Engineer: What surface does this nanobody cover on its target, a putative pterin-4-alpha-carbinolamine dehydratase from Betaproteobacteria?

The target: MNPLLTQKCKPLEGGQPMGPSEIEAHLRQSDGWTLKDGAIEKTYTFRNYHETMAFVNALAWIAHAEDHHPDLLVKYSSCQVRFNTHSVGGISINDFICAAKADALLG

The starting binder: QVQLVESGGGLVQAEGSLRLSCLVSGDTFSSAFLGWYRQAPGKQREFVARILPAGTTKYADSVRGRFTISKDNSKKTLYLQMGSLQPEDTAVYYCRLVHGGIYWGQGTQVTVSS

The predicted pose of the binder on its target:
């Protein structure tokens, strides 16, 4: 079990963003996630819009519960998910906690 | 409100088979992400298999080729057909539903004797 799944996102006002080596370490544990343009991102693919929107709605539940929200690009059979942490101006552990919980929706 | 009730667990000899069922109440079954997880004594709950609304499946490596997940939308029932069972498969098996939230059943015990 990914240990991030038991953690909870916390407010990080005044905190520092993750450095490059820490980001890379977490990305190695986060299959399909990559760093691009200041966010970690992954695109999930589905068979149709019904499955895609079911995933989007489940992800919304996680984002609400963690009070940490992604940017989404939703298409007919895919959803690109992007996380970053504006309060630190970069990537934080909250982004990886939410990435892990998003992956866990699909097992 | 969503309720999940597992059944079909029991004691079985190694190399044997069992089929687990998970009956789901409410209207969300056909649109939900459905899956099976298991928890062996002293271990954390682990993923076994899941099925998406359109039928796409995924399996943990440890069970691929031996277990089959399926569902029947008209009966609101999720299934796990377990074949070639080994003592390492001994665990409490839980069904999980994801739709607007995450919901778990109470679990059903599977014990595989050597």
């Amino acid at each position: 079990m990914n240990p991030l799944l038991t953690q909870k996102c916390k407010p990080l006002e005044g905190g520092q963003p993750m450095g490059p080596s820490e980001i890379e370490a977490h990305l190695r544990q986060s299959d399909g996630w990559t760093l691009k343009d200041g966010a970690i991102e992954k695109t999930y693919t589905f068979r149709n819009y019904h499955e895609t929107m079911a995933f989007v709605n489940a992800l919304a539940w996680i984002a609400h519960a963690e009070d940490h929200h992604p940017d989404l690009l939703v298409k007919y059979s895919s959803c690109q998910v992007r996380f970053n942490t504006h309060s630190v101006g970069g990537i934080s552990i909250n982004d990886f906690i939410c990435a892990a919980k998003a992956d866990a929706l699909l097992g | 409100q969503v309720q999940l009730v597992e059944s079909g667990g029991g004691l079985v000899q190694a190399e044997g088979s069992l089929r687990l069922s998970c009956l789901v109440s409410g209207d969300t079954f056909s649109s939900a992400f459905l899956g099976w997880y298991r928890q062996a004594p002293g271990k954390q709950r682990e993923f076994v298999a899941r099925i998406l609304p359109a039928g796409t499946t995924k399996y943990a490596d440890s069970v691929r080729g031996r277990f089959t997940i399926s569902k029947d939308n008209s009966k609101k029932t999720l299934y796990l057909q377990m074949g070639s069972l080994q003592p390492e498969d001994t665990a409490v098996y839980y069904c999980r539903l994801v739709h607007g939230g995450i919901y778990w059943g109470q679990g059903t015990q599977v014990t595989v004797s050597s």

Analyst: It covers a helical face running from target H50 to W61, the neighboring loop at F46 and R47, and the chain's end from A104 to G107. Numbering is sequential along each chain, with no antibody scheme. All structures and effects on binding are computed, so they are plausible guesses rather than measurements.

Engineer: What happens with P53Y in CDR2 and V98P in CDR3?

Analyst: That mutant ranks far worse than its parent, the best design so far. Binder P53 rests against target E51, while binder V98 only grazes target A58 and L105. The mutant cannot be placed reliably. Removing one proline and adding another may disturb both loops, but neither mutation can be singled out.

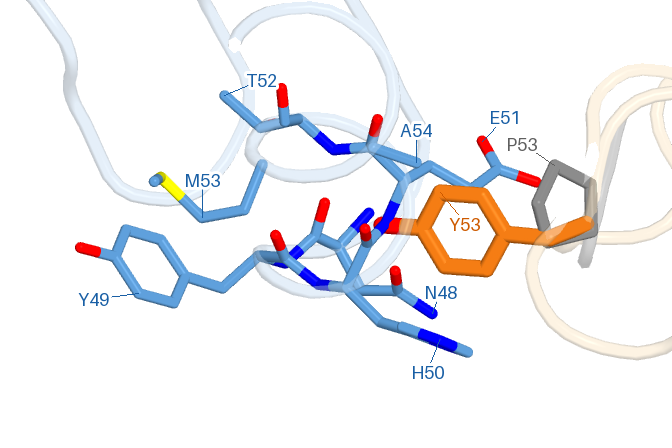
P53Y is laid onto the parent's pose near target H50, E51 and A54, with the old side chain gray, the new one orange and the target's residues blue. Here and below, any dashes link polar atoms that lie close in one sampled model; the text goes by what most predictions agree on, which may be fewer bonds.

Engineer: And F33Y, in CDR1?

Analyst: It is predicted to be very harmful. Binder F33 sits against target A54, F55, L105 and L106, all nonpolar. No dependable pose emerges with tyrosine, whose extra hydroxyl may be hard to accommodate there.

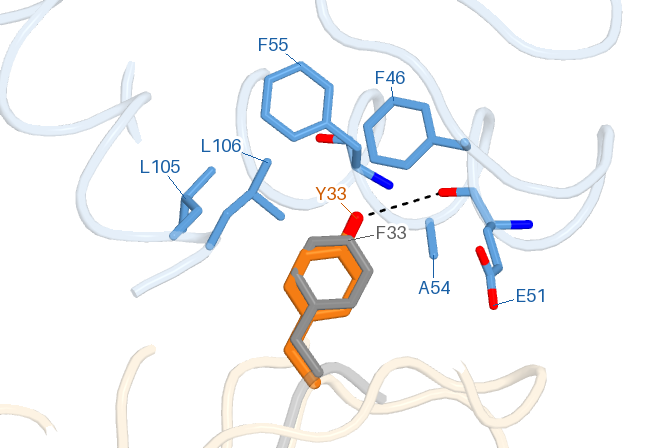
F33Y is shown with target A54, F55, L105 and L106.

Engineer: How about T56D in CDR2 with R96L in CDR3?

Analyst: The pair is expected to reduce affinity sharply. Binder T56 hydrogen-bonds to target R47, and binder R96 to the backbone of target A104 and L105. Leucine's side chain cannot make such bonds, but the mutant's placement is uncertain and either mutation could be responsible.

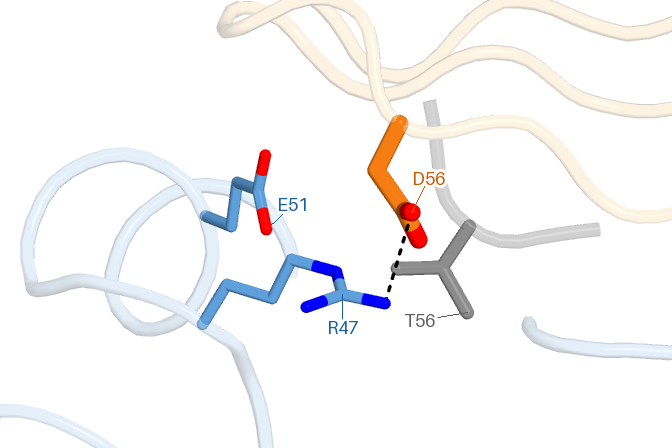
T56D appears beside target R47 and E51.

Engineer: What does L52F do in CDR2?

Analyst: It is far inferior by the score. Binder L52 fits against target F46 and E51. There is no trustworthy pose to inspect, though a larger, rigid ring may crowd that spot.

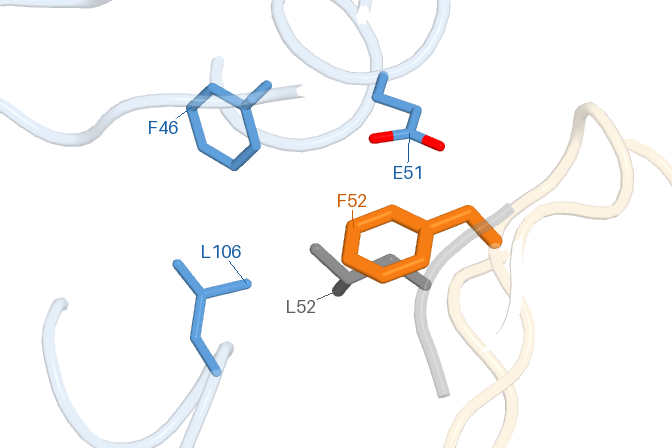
L52F is shown among target F46, E51 and L106.

Engineer: Take A54G with K58V, both in CDR2.

Analyst: They are predicted to impair binding severely. Binder A54 touches target R47 and E51, and its backbone hydrogen-bonds to that glutamate. Binder K58 lies against target G107 and bonds to its backbone. Glycine may loosen the loop and valine lacks lysine's amine, but the new contacts cannot be read with confidence.

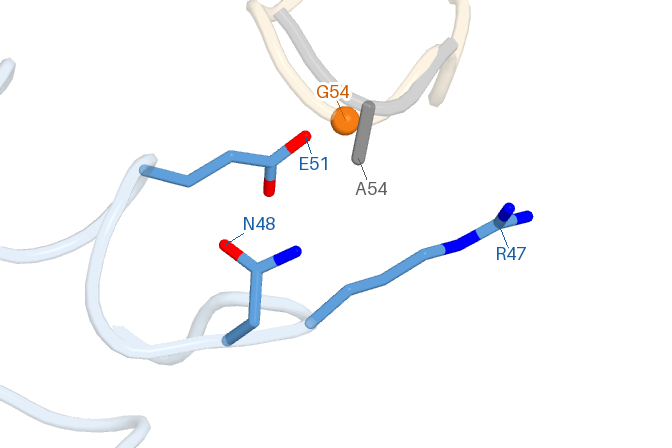
A54G is laid onto the parent's pose beside target R47, N48 and E51.

Engineer: And A54Y with K58N?

Analyst: This mutant also ranks far worse, again without a reliable pose. Tyrosine might crowd target R47 and E51, and asparagine might fall short of target G107. Both pairs remove the lysine, but neither isolates its role.

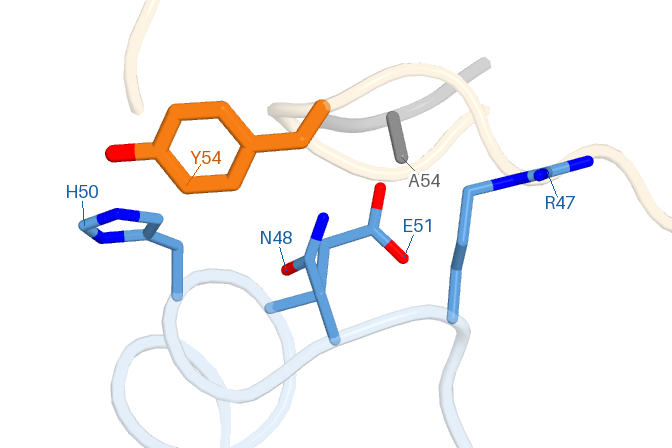
A54Y appears with target R47, N48, H50 and E51.

Engineer: What about G101P in CDR3?

Analyst: It is predicted to be helpful, and this mutant becomes the parent. Binder G101 hardly reaches target W61, whereas proline settles against it and binder I102 gives up that contact. Proline's ring probably offers tryptophan a good nonpolar surface while stiffening the loop.

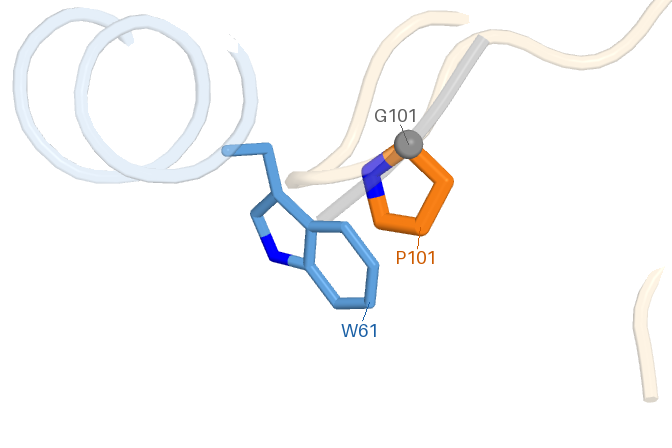
G101P is shown next to target W61.

Engineer: How does S30N in CDR1 fare?

Analyst: It is predicted to be harmless but no real gain, so the parent stays. Serine and asparagine both merely brush target H50.

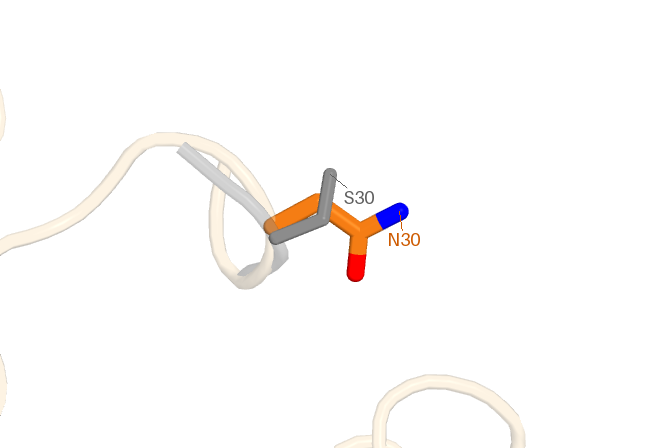
S30N is shown with no target residue close enough to draw.

Engineer: And its neighbor, S31Q?

Analyst: That ranks worse. Binder S31 rests on target H50 in the parent, and so does the glutamine, so the contacts do not explain the drop.

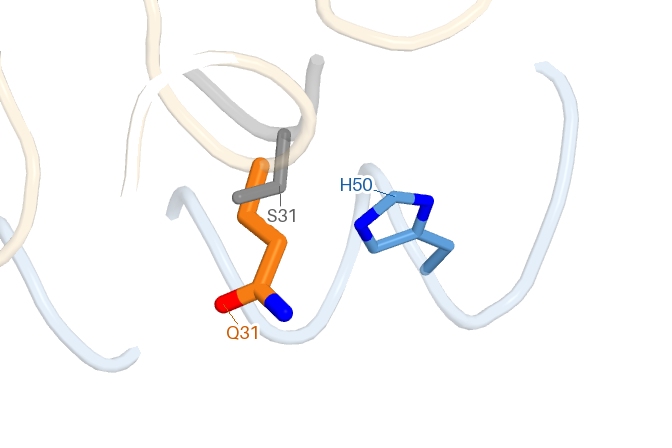
S31Q appears beside target H50.

Engineer: Suppose S30N comes with S31D.

Analyst: The pair is expected to enhance affinity, and both mutations are carried forward. Binder D31 keeps the contact with target H50 and adds a hydrogen bond, while binder N30 remains peripheral. A carboxylate is a natural partner for histidine. Since S30N alone changes little, aspartate is the likely contributor.

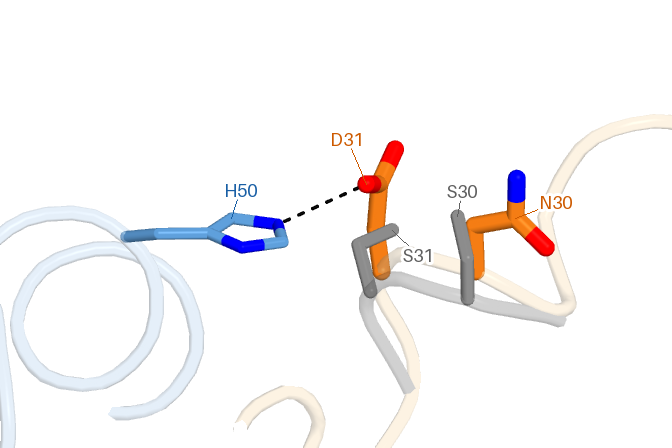
S31D and S30N are shown with target H50.

Engineer: What about N30D in CDR1 with R96Y in CDR3?

Analyst: That mutant is far inferior by the score. Binder position 30 still only skims target H50. Binder R96 loses its bonds to the backbone of target A104 and L105, and tyrosine finds no lasting contact. That loss is the more visible suspect, though the pair cannot prove it.

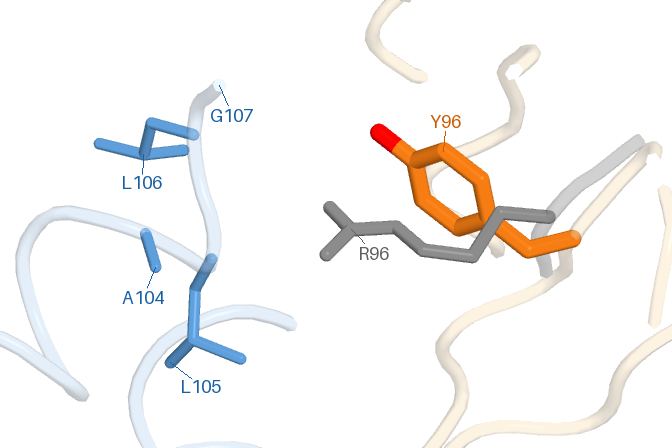
R96Y appears near target A104, L105, L106 and G107.

Engineer: How does F33I do in CDR1?

Analyst: It is predicted to improve binding and joins the parent. Phenylalanine touches target A54, F55 and L106, while isoleucine keeps only the alanine. Nearby, binder P53 gains contact with target A54 and binder T56 gains hydrogen bonds to target E51, although binder A54 stops leaning on target R47. The smaller side chain may let CDR2 seat better against the helix.

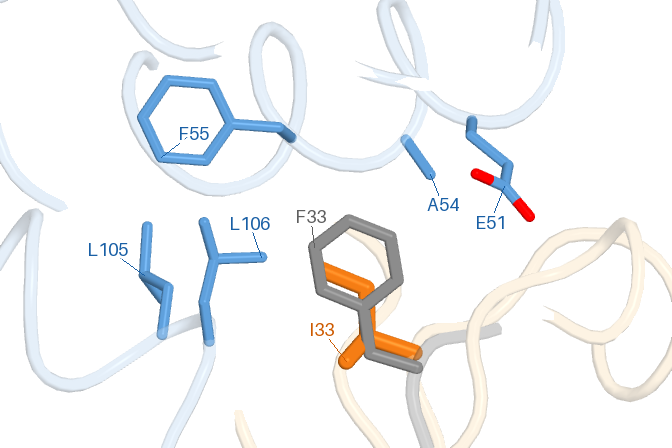
F33I is shown with target E51, A54, F55 and L106.

Engineer: And I33Y from there?

Analyst: It ranks far worse. Tyrosine touches target A54, F55 and L106 and hydrogen-bonds to the backbone of target E51 and F55. Some packing returns elsewhere, but binder L52 loses target F46, and binder P53 loses target H50 and A54. The bulky, polar-tipped ring seems to make its contacts at CDR2's expense.

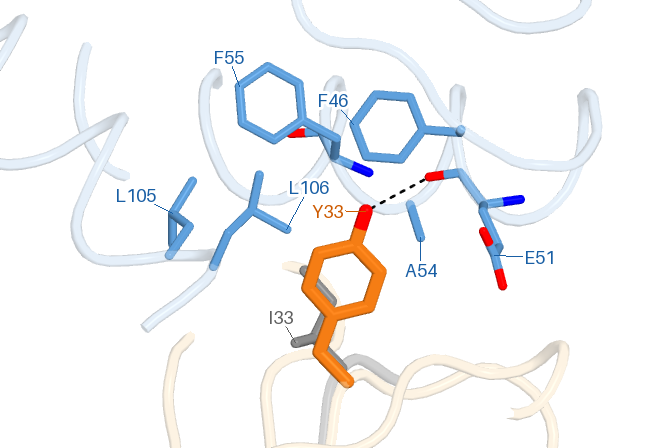
I33Y appears among target F46, E51, A54, F55 and L106.

Engineer: What does N30D do alone?

Analyst: It ranks about the same and is not kept. Either side chain scarcely meets target H50, which may be why the added charge matters little.

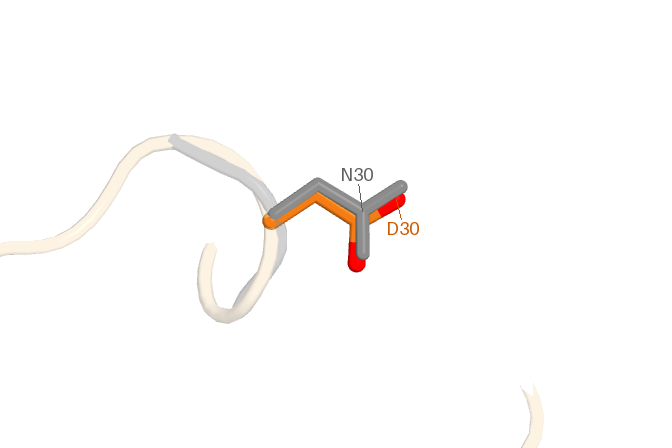
N30D is shown with no target residue in drawing range.

Engineer: Consider D31L in CDR1 with L52I in CDR2.

Analyst: Together they are predicted to be very harmful. Leucine cannot replace binder D31's hydrogen bond to target H50, and isoleucine's branching may fit poorly where binder L52 meets target F46 and E51. The pose is unresolved, and the two effects cannot be separated.

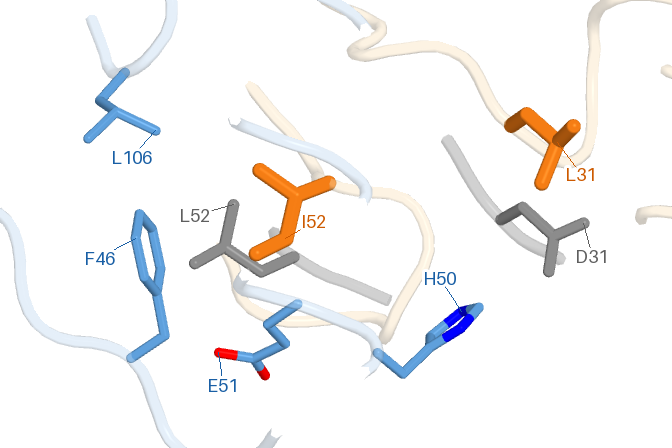
L52I and D31L appear with target F46, H50, E51 and L106.

Engineer: And R96Y by itself, in CDR3?

Analyst: It is expected to reduce affinity, so arginine stays. Tyrosine holds no stable contact, and the bonds to target A104 and L105 vanish. Binder G55 gains a backbone bond to target E51 and binder K58 settles against target G107, apparently without compensating. Arginine probably suits the exposed carbonyls at this helix end.

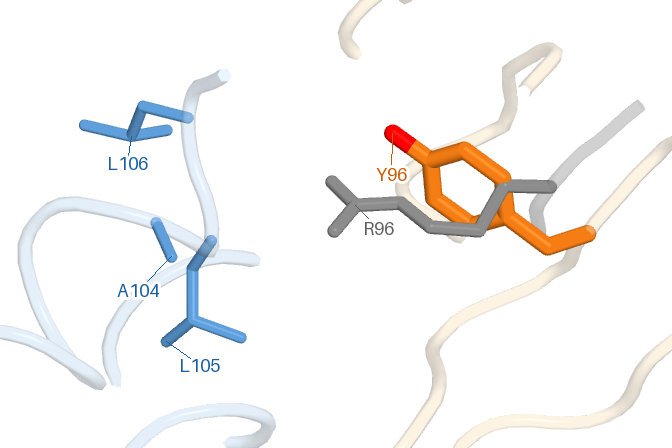
R96Y is shown beside target A104, L105 and L106.

Engineer: Which design comes out best overall?

Analyst: The one carrying S30N, S31D, F33I and G101P. It ranks far better than the start, and its interface is predicted with confidence.

Its sequence: QVQLVESGGGLVQAEGSLRLSCLVSGDTFNDAILGWYRQAPGKQREFVARILPAGTTKYADSVRGRFTISKDNSKKTLYLQMGSLQPEDTAVYYCRLVHGPIYWGQGTQVTVSS

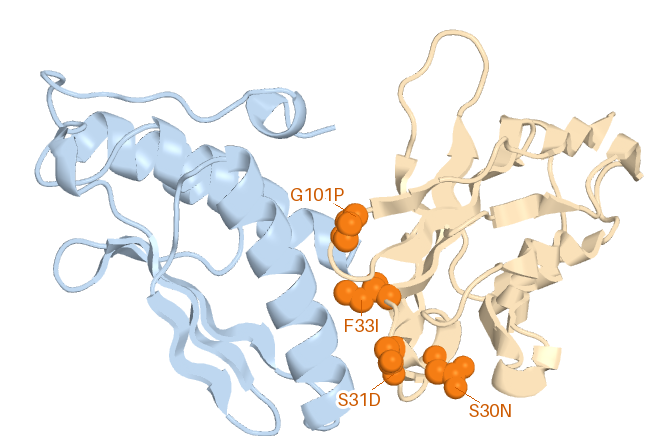
The whole final complex is shown with the target pale blue, the binder pale orange and the side chains that differ from the start as orange spheres.

Engineer: So what does this target want from a binder?

Analyst: The predictions favor a short hydrogen-bond acceptor at binder position 31 for target H50, a compact nonpolar side chain at binder 33 for target A54, and proline at binder 101 for target W61. They also favor keeping binder L52 against target F46 and E51, and binder R96 on the backbone of target A104 and L105.

Binder P53, A54 and T56 gather around target E51, while binder R50 and K58 bond to the backbone at the target's end. These look worth preserving, although no single mutation tests them. Binder position 30 tolerates serine, asparagine or aspartate.

On the binder, the predictions argue against tyrosine at 33 or 96, phenylalanine at 52 and glutamine at 31. At position 33 especially, they favor a side chain that seems to leave room for CDR2 over one that makes more contacts of its own.